# Mutating a nanobody against an Acetobacteraceae SCO1/2 protein

Target, protein SCO1/2 from Acetobacteraceae: MNRRAFVKAGLAAAAAPLALPLTAQTATFTSRGANYFTDAVVTTHEGRQARFYTDLLKNRRVIINFVFVGCTDICDSVTQNLVAVQELLGDRVGRDIFMYSISLLPDFDTPEVLKDYAERFAVKPGWSFLTGQPAEIDLLRWRLGFADIDPERDANIFEHAAMLRIGEERLDRWAMAAALLAPESLVGTINRVLPPPRAL

Starting binder, a 119-residue nanobody: QVQLVESGGGLVQAGGSLRLSCGASGTLSELNLVGWYRQASGKQRELVASITRKGNPSYADSVKGRFTISRDNAKNTVYLQMNSLKPEDTAVYYCKALRATITSNYYYWGQGTQVTVSS

In silico complex, binder last:
Amino acid sequence: MNRRAFVKAGLAAAAAPLALPLTAQTATFTSRGANYFTDAVVTTHEGRQARFYTDLLKNRRVIINFVFVGCTDICDSVTQNLVAVQELLGDRVGRDIFMYSISLLPDFDTPEVLKDYAERFAVKPGWSFLTGQPAEIDLLRWRLGFADIDPERDANIFEHAAMLRIGEERLDRWAMAAALLAPESLVGTINRVLPPPRAL
Amino acid sequence: QVQLVESGGGLVQAGGSLRLSCGASGTLSELNLVGWYRQASGKQRELVASITRKGNPSYADSVKGRFTISRDNAKNTVYLQMNSLKPEDTAVYYCKALRATITSNYYYWGQGTQVTVSS
Repeated sequence: MNRRAFVKAGLAAAAAPLALPLTAQTATFTSRGANYFTDAVVTTHEGRQARFYTDLLKNRRVIINFVFVGCTDICDSVTQNLVAVQELLGDRVGRDIFMYSISLLPDFDTPEVLKDYAERFAVKPGWSFLTGQPAEIDLLRWRLGFADIDPERDANIFEHAAMLRIGEERLDRWAMAAALLAPESLVGTINRVLPPPRAL
Repeated sequence: QVQLVESGGGLVQAGGSLRLSCGASGTLSELNLVGWYRQASGKQRELVASITRKGNPSYADSVKGRFTISRDNAKNTVYLQMNSLKPEDTAVYYCKALRATITSNYYYWGQGTQVTVSS
């Protein structure tokens, strides 16, 4: 008894739903460039002008937060926590990692005000406090991901002071972290995103 | 609602001193920042000094060592002691304050007080 009729089924194929090429986002590790991060002119707490993307971000490994001097509770706690992070990272800060604290309130936070602030916390080289034009700073905040789609939450400047952005710009590799995590936990995240240079 | 009222401006000879006062109608301790700004004729307004709620002062380089900002919560007043005055210090001086809350930022300005330093 022949049972060969079932053999025909093999070609219904494969009109398999055109298998979506799961283009794994093969990461073309392409930087987003100045058009995305903007080249807003900022001024450091030492009085030096810089273009944000071109001079401070491009091809750099960075740790970024937002601050304002009048935010004496959460911002001071964050700044003190980042002082401990700077100590743990040692001479990597200013060599292969650069730290930026960007003012949320540039009208109060002049370069001189930020200099006094940095001195009060004994901030070391490789960590710059940045001020600039309010509208341009606000755009930077959004482009750096310190934003909320809910306008009421986005208006909460204390919420923006609680976050840390860590990344390697050339690779478009970024992480966000709560800025008040234990310094050792933050350094663990920093070392995962920004591995130490191999050659000493 | 906070109102700020400046006083203590006037005419003084170079090398002299003045003390400006910024009286607050609300509770001074709820203001995150209080700052003194000045505007000379034909110039942009500039920050001269500021003080945080915790009493941490900051100064423009042009006045550092000559001016002292302080706050007295019992009197609801912020002071600017201006010593060794120069003709370049001639300006209208304004008090500005920030009250930042979870939901809003409130800015308050005084009306200004004239300081004139003659040579």

The site combined loops, carrying the target's Val69, Gly70, Phe108 and Thr110, with helices carrying its Asp73, Glu112, Asp116, Arg120 and Phe158. All three of the binder's CDR loops and part of its framework met this surface.

Every structure and binding effect here was predicted by computation, and none was measured. Mutations were made in the binder, numbered sequentially rather than by an antibody scheme. Each variant was compared with the working design, the best so far.

## Leucine 33 to asparagine

This mutation brought a large predicted loss and was dropped. In CDR1, Leu33 had rested against the target's Gly70 and Phe108. The variant could not be placed reliably, but a polar amide is plausibly a poor partner for that nonpolar patch.

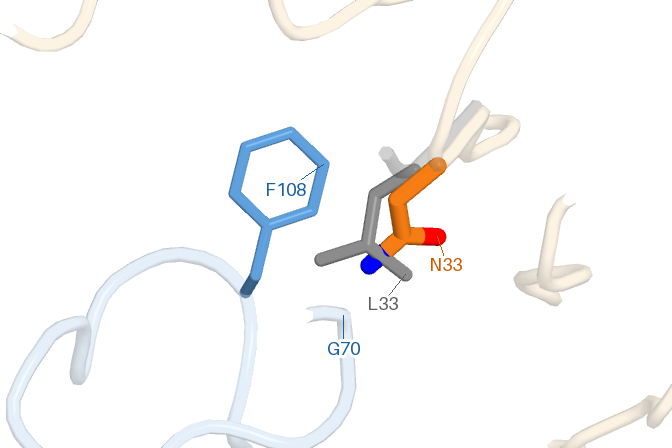
Leucine 33 to asparagine, overlaid on the earlier pose, with the old side chain gray, the new one orange and the target's Gly70 and Phe108 blue. In every panel, a dashed line is a polar contact in that particular model; only those that persist from model to model count as bonds in the text.

## Lysine 54 to alanine and alanine 97 to phenylalanine

Computed binding went down sharply, and the starting design stayed. Lys54 in CDR2 had lain against the target's Thr72 and formed a salt bridge with its Asp73, which alanine cannot do. Ala97 in CDR3 had only grazed the target's Phe108. With no dependable pose, the two effects could not be separated.

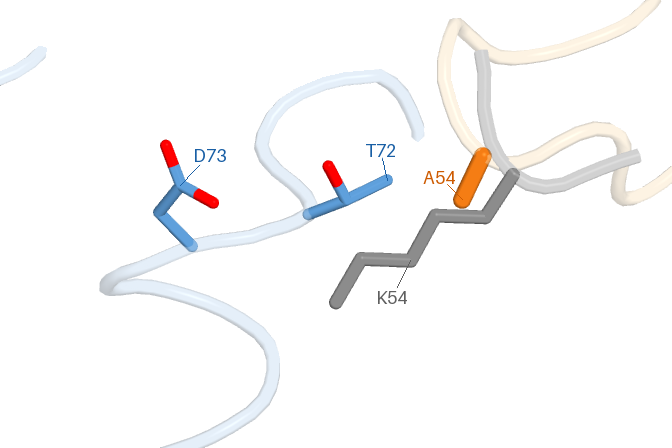
Lysine 54 to alanine, with the target's Thr72 and Asp73.

## Serine 58 to phenylalanine and lysine 96 to arginine

The pair was predicted to be harmful and was discarded. Phe58 in CDR2 added the target's Glu112 to serine's contacts with Val113 and Asp116. Arg96 in CDR3 stayed against the target's Phe108 and gained a salt bridge with its Asp107.

However, the binder's Lys64 lost its salt bridge to the target's Asp116, and the binder's Asn56 no longer rested against the target's Arg120. The bulky ring may have disturbed the fit along that helix.

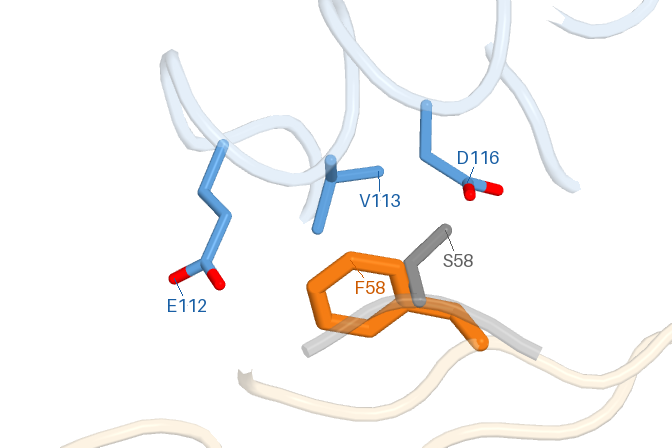
Serine 58 to phenylalanine, with the target's Glu112, Val113 and Asp116.

## Isoleucine 102 to serine

A predicted gain made this variant the working design. Ile102 in CDR3 had only brushed the target's Asn156, whereas Ser102 hydrogen-bonded to it through the binder's backbone. Removing a branched, nonpolar side chain may have let the loop settle against this polar spot.

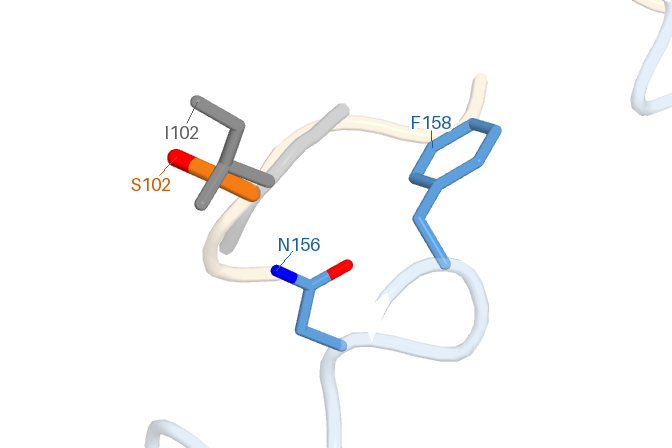
Isoleucine 102 to serine, with the target's Asn156 and Phe158.

## Alanine 97 to phenylalanine

Tried alone, this mutation made binding less likely, by the model, and was not kept. Both side chains made only marginal contact with the target's Phe108, so the contacts did not explain the decline.

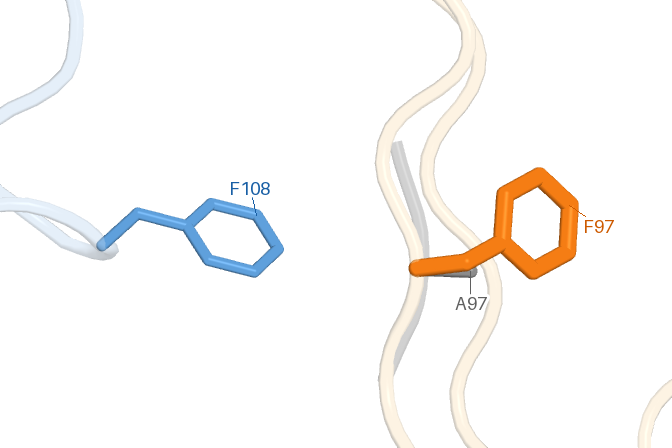
Alanine 97 to phenylalanine, with the target's Phe108.

## Tyrosine 59 to glutamine, leucine 98 to alanine, threonine 103 to arginine and asparagine 105 to phenylalanine

Computed binding went up, and all four mutations entered the working design. In CDR3, Asn105 had touched the target's Ile157 and hydrogen-bonded to its Ala155 backbone. Phe105 traded that bond for a hydrophobic pocket formed by the target's Phe68, Leu104, Leu105 and Ile157. Ala98 kept contact with the target's Phe108 but withdrew from its Phe68 and Leu105, perhaps making room for the ring.

Position 103 remained peripheral. In CDR2, Gln59 lost tyrosine's backbone hydrogen bond to the target's Asp116, while the binder's Ser58 gained a bond to that aspartate. The binder's Asn32 also gained one to the target's Gly70 backbone. No single mutation could be credited.

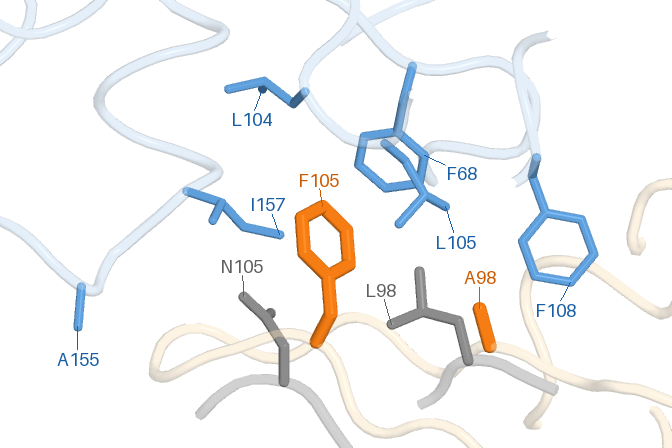
Asparagine 105 to phenylalanine and leucine 98 to alanine, with the target's Phe68, Leu104, Leu105, Phe108, Ala155 and Ile157.

## Asparagine 56 to tyrosine and alanine 98 to leucine

The predicted loss was large, and neither mutation was retained. Tyr56 in CDR2 met the target's Arg120, as asparagine had. Leu98 reached the target's Phe68 as well as Phe108, but the hydrogen bonds from the binder's Asn32 and Ser102 disappeared. Leucine may have competed for space with the binder's Phe105.

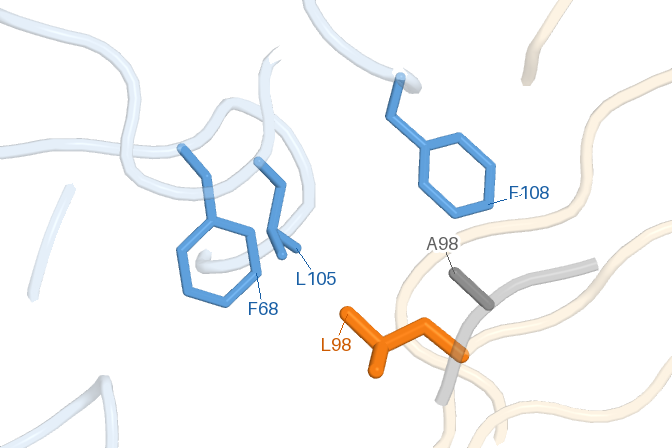
Alanine 98 to leucine, with the target's Phe68, Leu105 and Phe108.

## Arginine 103 to threonine and phenylalanine 105 to asparagine

These reversions were predicted to be very harmful, so the working design stood. Asn105 recovered its hydrogen bond to the target's Ala155 backbone and still touched Ile157, but gave up the target's Phe68, Leu104 and Leu105. Position 103 hardly met the target either way, which pointed to the vacated pocket as the likelier cause.

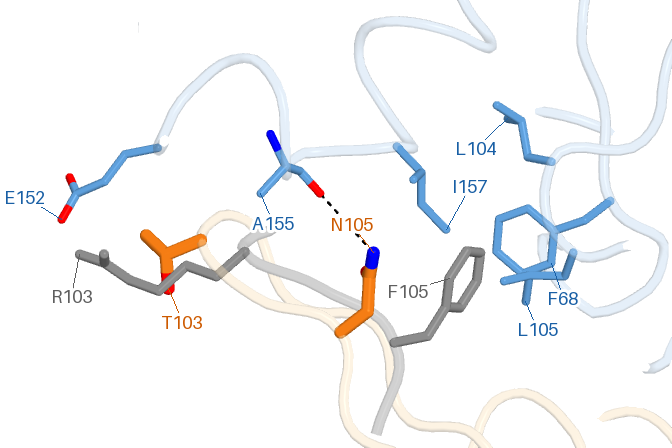
Phenylalanine 105 to asparagine and arginine 103 to threonine, with the target's Phe68, Leu104, Leu105, Glu152, Ala155 and Ile157.

## Arginine 53 to methionine, asparagine 56 to aspartate, phenylalanine 105 to glutamate and tyrosine 107 to leucine

This variant was much less likely to bind, by the model, and was set aside without a trustworthy pose. In CDR2, Arg53 had skimmed the target's Thr72 and Asn56 had met its Arg120. In CDR3, Tyr107 had leaned on the target's Leu105 and Phe108. Putting a charged glutamate in place of the pocket-filling Phe105 was a plausible cause, though any of the four could have contributed.

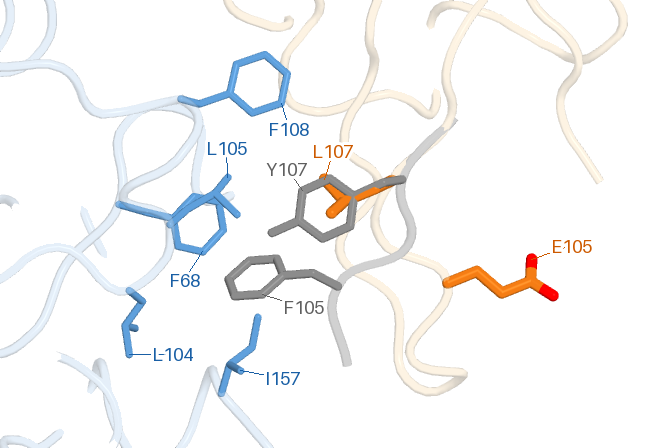
Phenylalanine 105 to glutamate and tyrosine 107 to leucine, overlaid on the earlier pose, with the target's Phe68, Leu104, Leu105, Phe108 and Ile157.

## Serine 104 to glycine and tyrosine 107 to histidine

The pair was predicted to be helpful and was carried forward. Ser104 in CDR3 had scarcely reached the target's Ala155, whereas Gly104 formed a hydrogen bond with it, backbone to backbone. Glycine's flexibility may have allowed that geometry.

His107 gave up tyrosine's close contacts with the target's Leu105 and Phe108. That phenylalanine also gained the binder's Ser50 as a neighbor and lost its Tyr37. Neither mutation was tested alone.

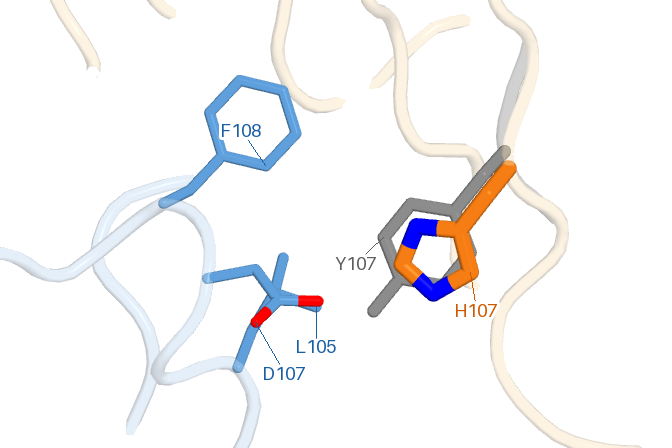
Tyrosine 107 to histidine, with the target's Leu105, Asp107 and Phe108.

## Serine 102 to glutamine

Computed binding was essentially unchanged, and serine stayed. Gln102 kept the backbone hydrogen bond with the target's Asn156 and added close contact with it. A bond between backbones needs no particular side chain, which may explain the tolerance.

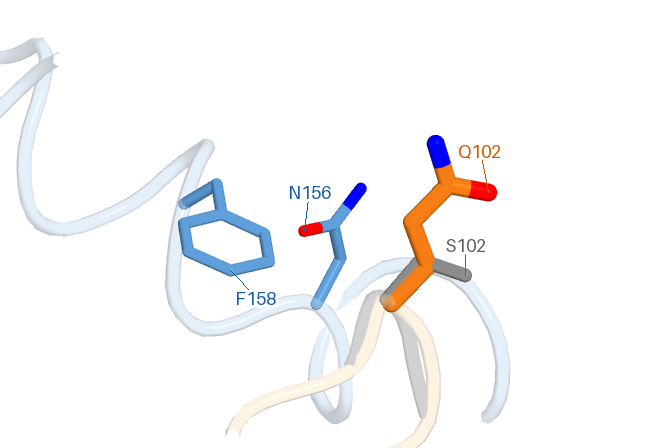
Serine 102 to glutamine, with the target's Asn156 and Phe158.

## Asparagine 32 to aspartate and serine 58 to lysine

A large predicted loss ruled this pair out, and no reliable complex emerged. Asn32 in CDR1 had hydrogen-bonded to the target's Gly70 backbone, and aspartate lacks its amide donor. Ser58 had touched the target's Val113 and bonded to its Asp116. Lysine's charge might suit that acidic helix, but its length may not have fitted.

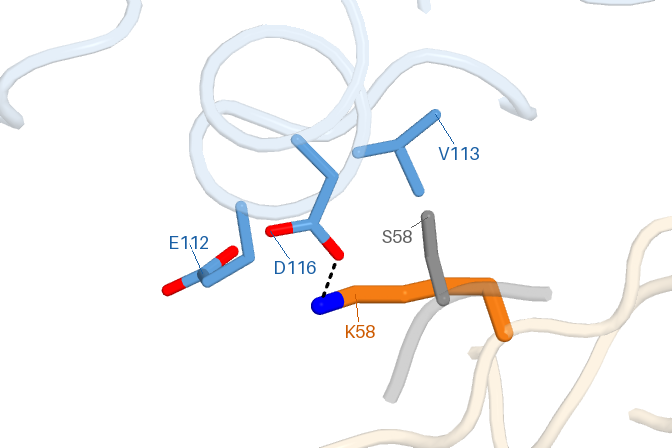
Serine 58 to lysine, with the target's Glu112, Val113 and Asp116.

## Lysine 96 to methionine and phenylalanine 105 to leucine

Computed binding fell steeply, and both mutations were dropped. Met96 still touched the target's Phe108 but lost the salt bridge that lysine by then made with its Asp107. Leu105 in the binder kept the target's Leu105 and Ile157 but missed its Phe68 and Leu104. The lost charge, the underfilled pocket or both could have been responsible.

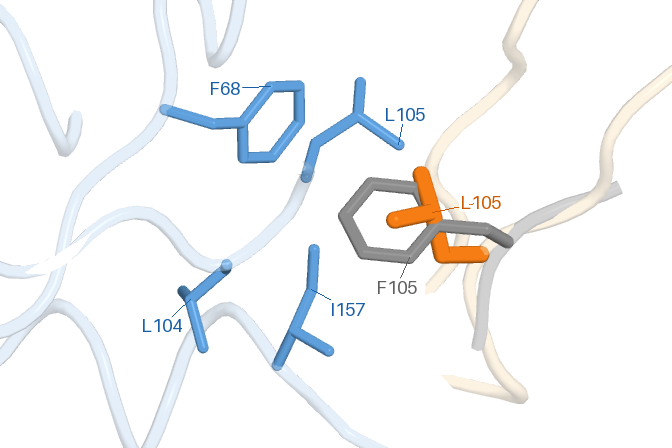
Phenylalanine 105 to leucine, with the target's Phe68, Leu104, Leu105 and Ile157.

## Valine 34 to asparagine

This mutation was predicted to be very harmful and was not adopted. Neither side chain did more than graze the target's Phe108. Elsewhere, the binder's Asn32 loosened against the target's Gly70, and its Arg53 lost a salt bridge with the target's Asp73. Valine may have supported the loops from within the nanobody.

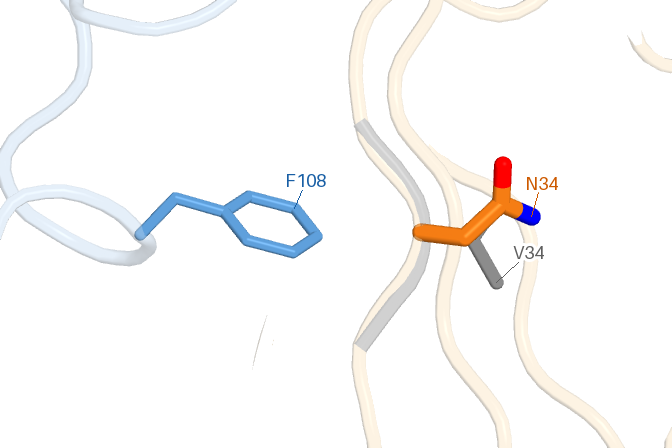
Valine 34 to asparagine, with the target's Phe108.

## Asparagine 56 to tyrosine and arginine 103 to threonine

Together these were predicted to be harmless but no improvement, leaving the working design unchanged. Tyr56 preserved contact with the target's Arg120, and position 103 stayed at the fringe near its Ala155. This suggested that the earlier losses involving these mutations came mainly from their partners, Leu98 and Asn105 in the binder.

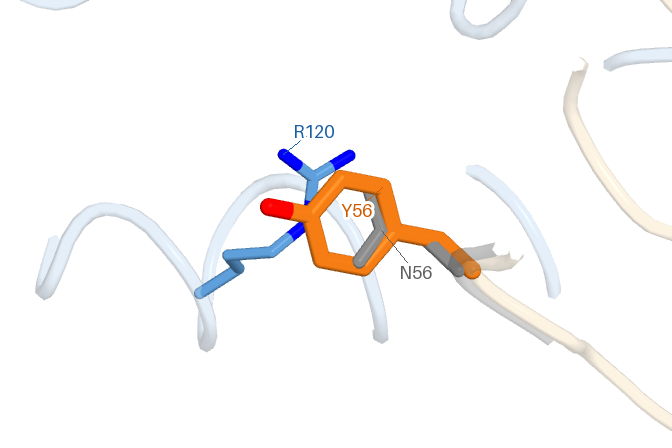
Asparagine 56 to tyrosine, with the target's Arg120.

## Leucine 33 to methionine, valine 34 to alanine, serine 50 to lysine and phenylalanine 105 to leucine

Binding became far less likely, by the model, and the variant was discarded. The binder's Leu33, Ser50 in CDR2 and, marginally, Val34 had all bordered the target's Phe108. Lysine may have crowded that ring, while leucine may again have underfilled the nearby pocket. The pose was too uncertain to tell.

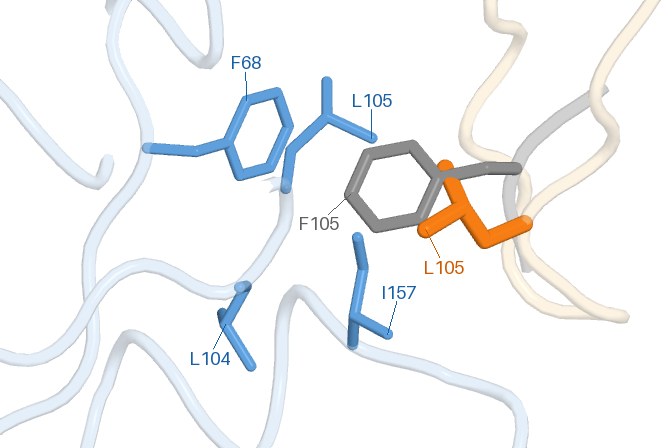
Phenylalanine 105 to leucine, with the target's Phe68, Leu104, Leu105 and Ile157.

## Asparagine 56 to tyrosine, alanine 98 to leucine, serine 102 to glutamate and arginine 103 to threonine

The combination gave a predicted loss and was not kept. Tyr56 and Thr103 behaved as before, and Glu102 held the backbone bond with the target's Asn156. Leu98 added contact with the target's Leu105, but the binder's Lys96 lost its salt bridge to the target's Asp107. Crowding by leucine would fit the earlier result, although glutamate's charge could also have mattered.

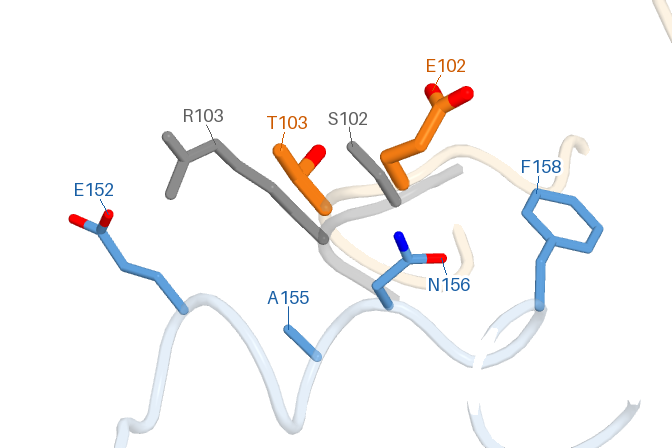
Serine 102 to glutamate and arginine 103 to threonine, with the target's Glu152, Ala155, Asn156 and Phe158.

## The final design

The best design carried Gln59, Ala98, Ser102, Arg103, Gly104, Phe105 and His107. It showed a large predicted gain over the start, with a confidently modelled interface.

Final binder: QVQLVESGGGLVQAGGSLRLSCGASGTLSELNLVGWYRQASGKQRELVASITRKGNPSQADSVKGRFTISRDNAKNTVYLQMNSLKPEDTAVYYCKAARATSRGFYHYWGQGTQVTVSS

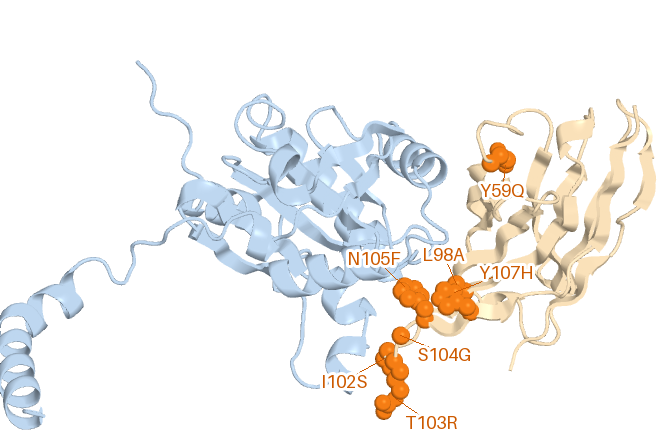
The whole final complex, with the target pale blue, the binder pale orange and side chains differing from the start as orange spheres.

## What this target wants from a binder

The predictions favored a hydrophobic center: leucine at binder position 33 against the target's Gly70 and Phe108, and phenylalanine at binder position 105 among the target's Phe68, Leu104, Leu105 and Ile157. Small alanines at binder positions 97 and 98 suited this arrangement. Binder position 102, as serine or glutamine, and Gly104 supplied backbone bonds to the target's Asn156 and Ala155.

Around that center, the favored design paired the binder's Arg53, Lys64 and Lys96 with the target's Asp73, Asp116 and Asp107, respectively. The binder's Asn32 and Ser58 added hydrogen bonds, while positions 56 and 103 appeared more tolerant.

The predictions argued against asparagine at binder positions 33 and 34, and phenylalanine at 97. On evidence from combined mutations only, they also disfavored large side chains at 58, leucine beside Phe105 at 98, and smaller or polar replacements for Phe105 itself.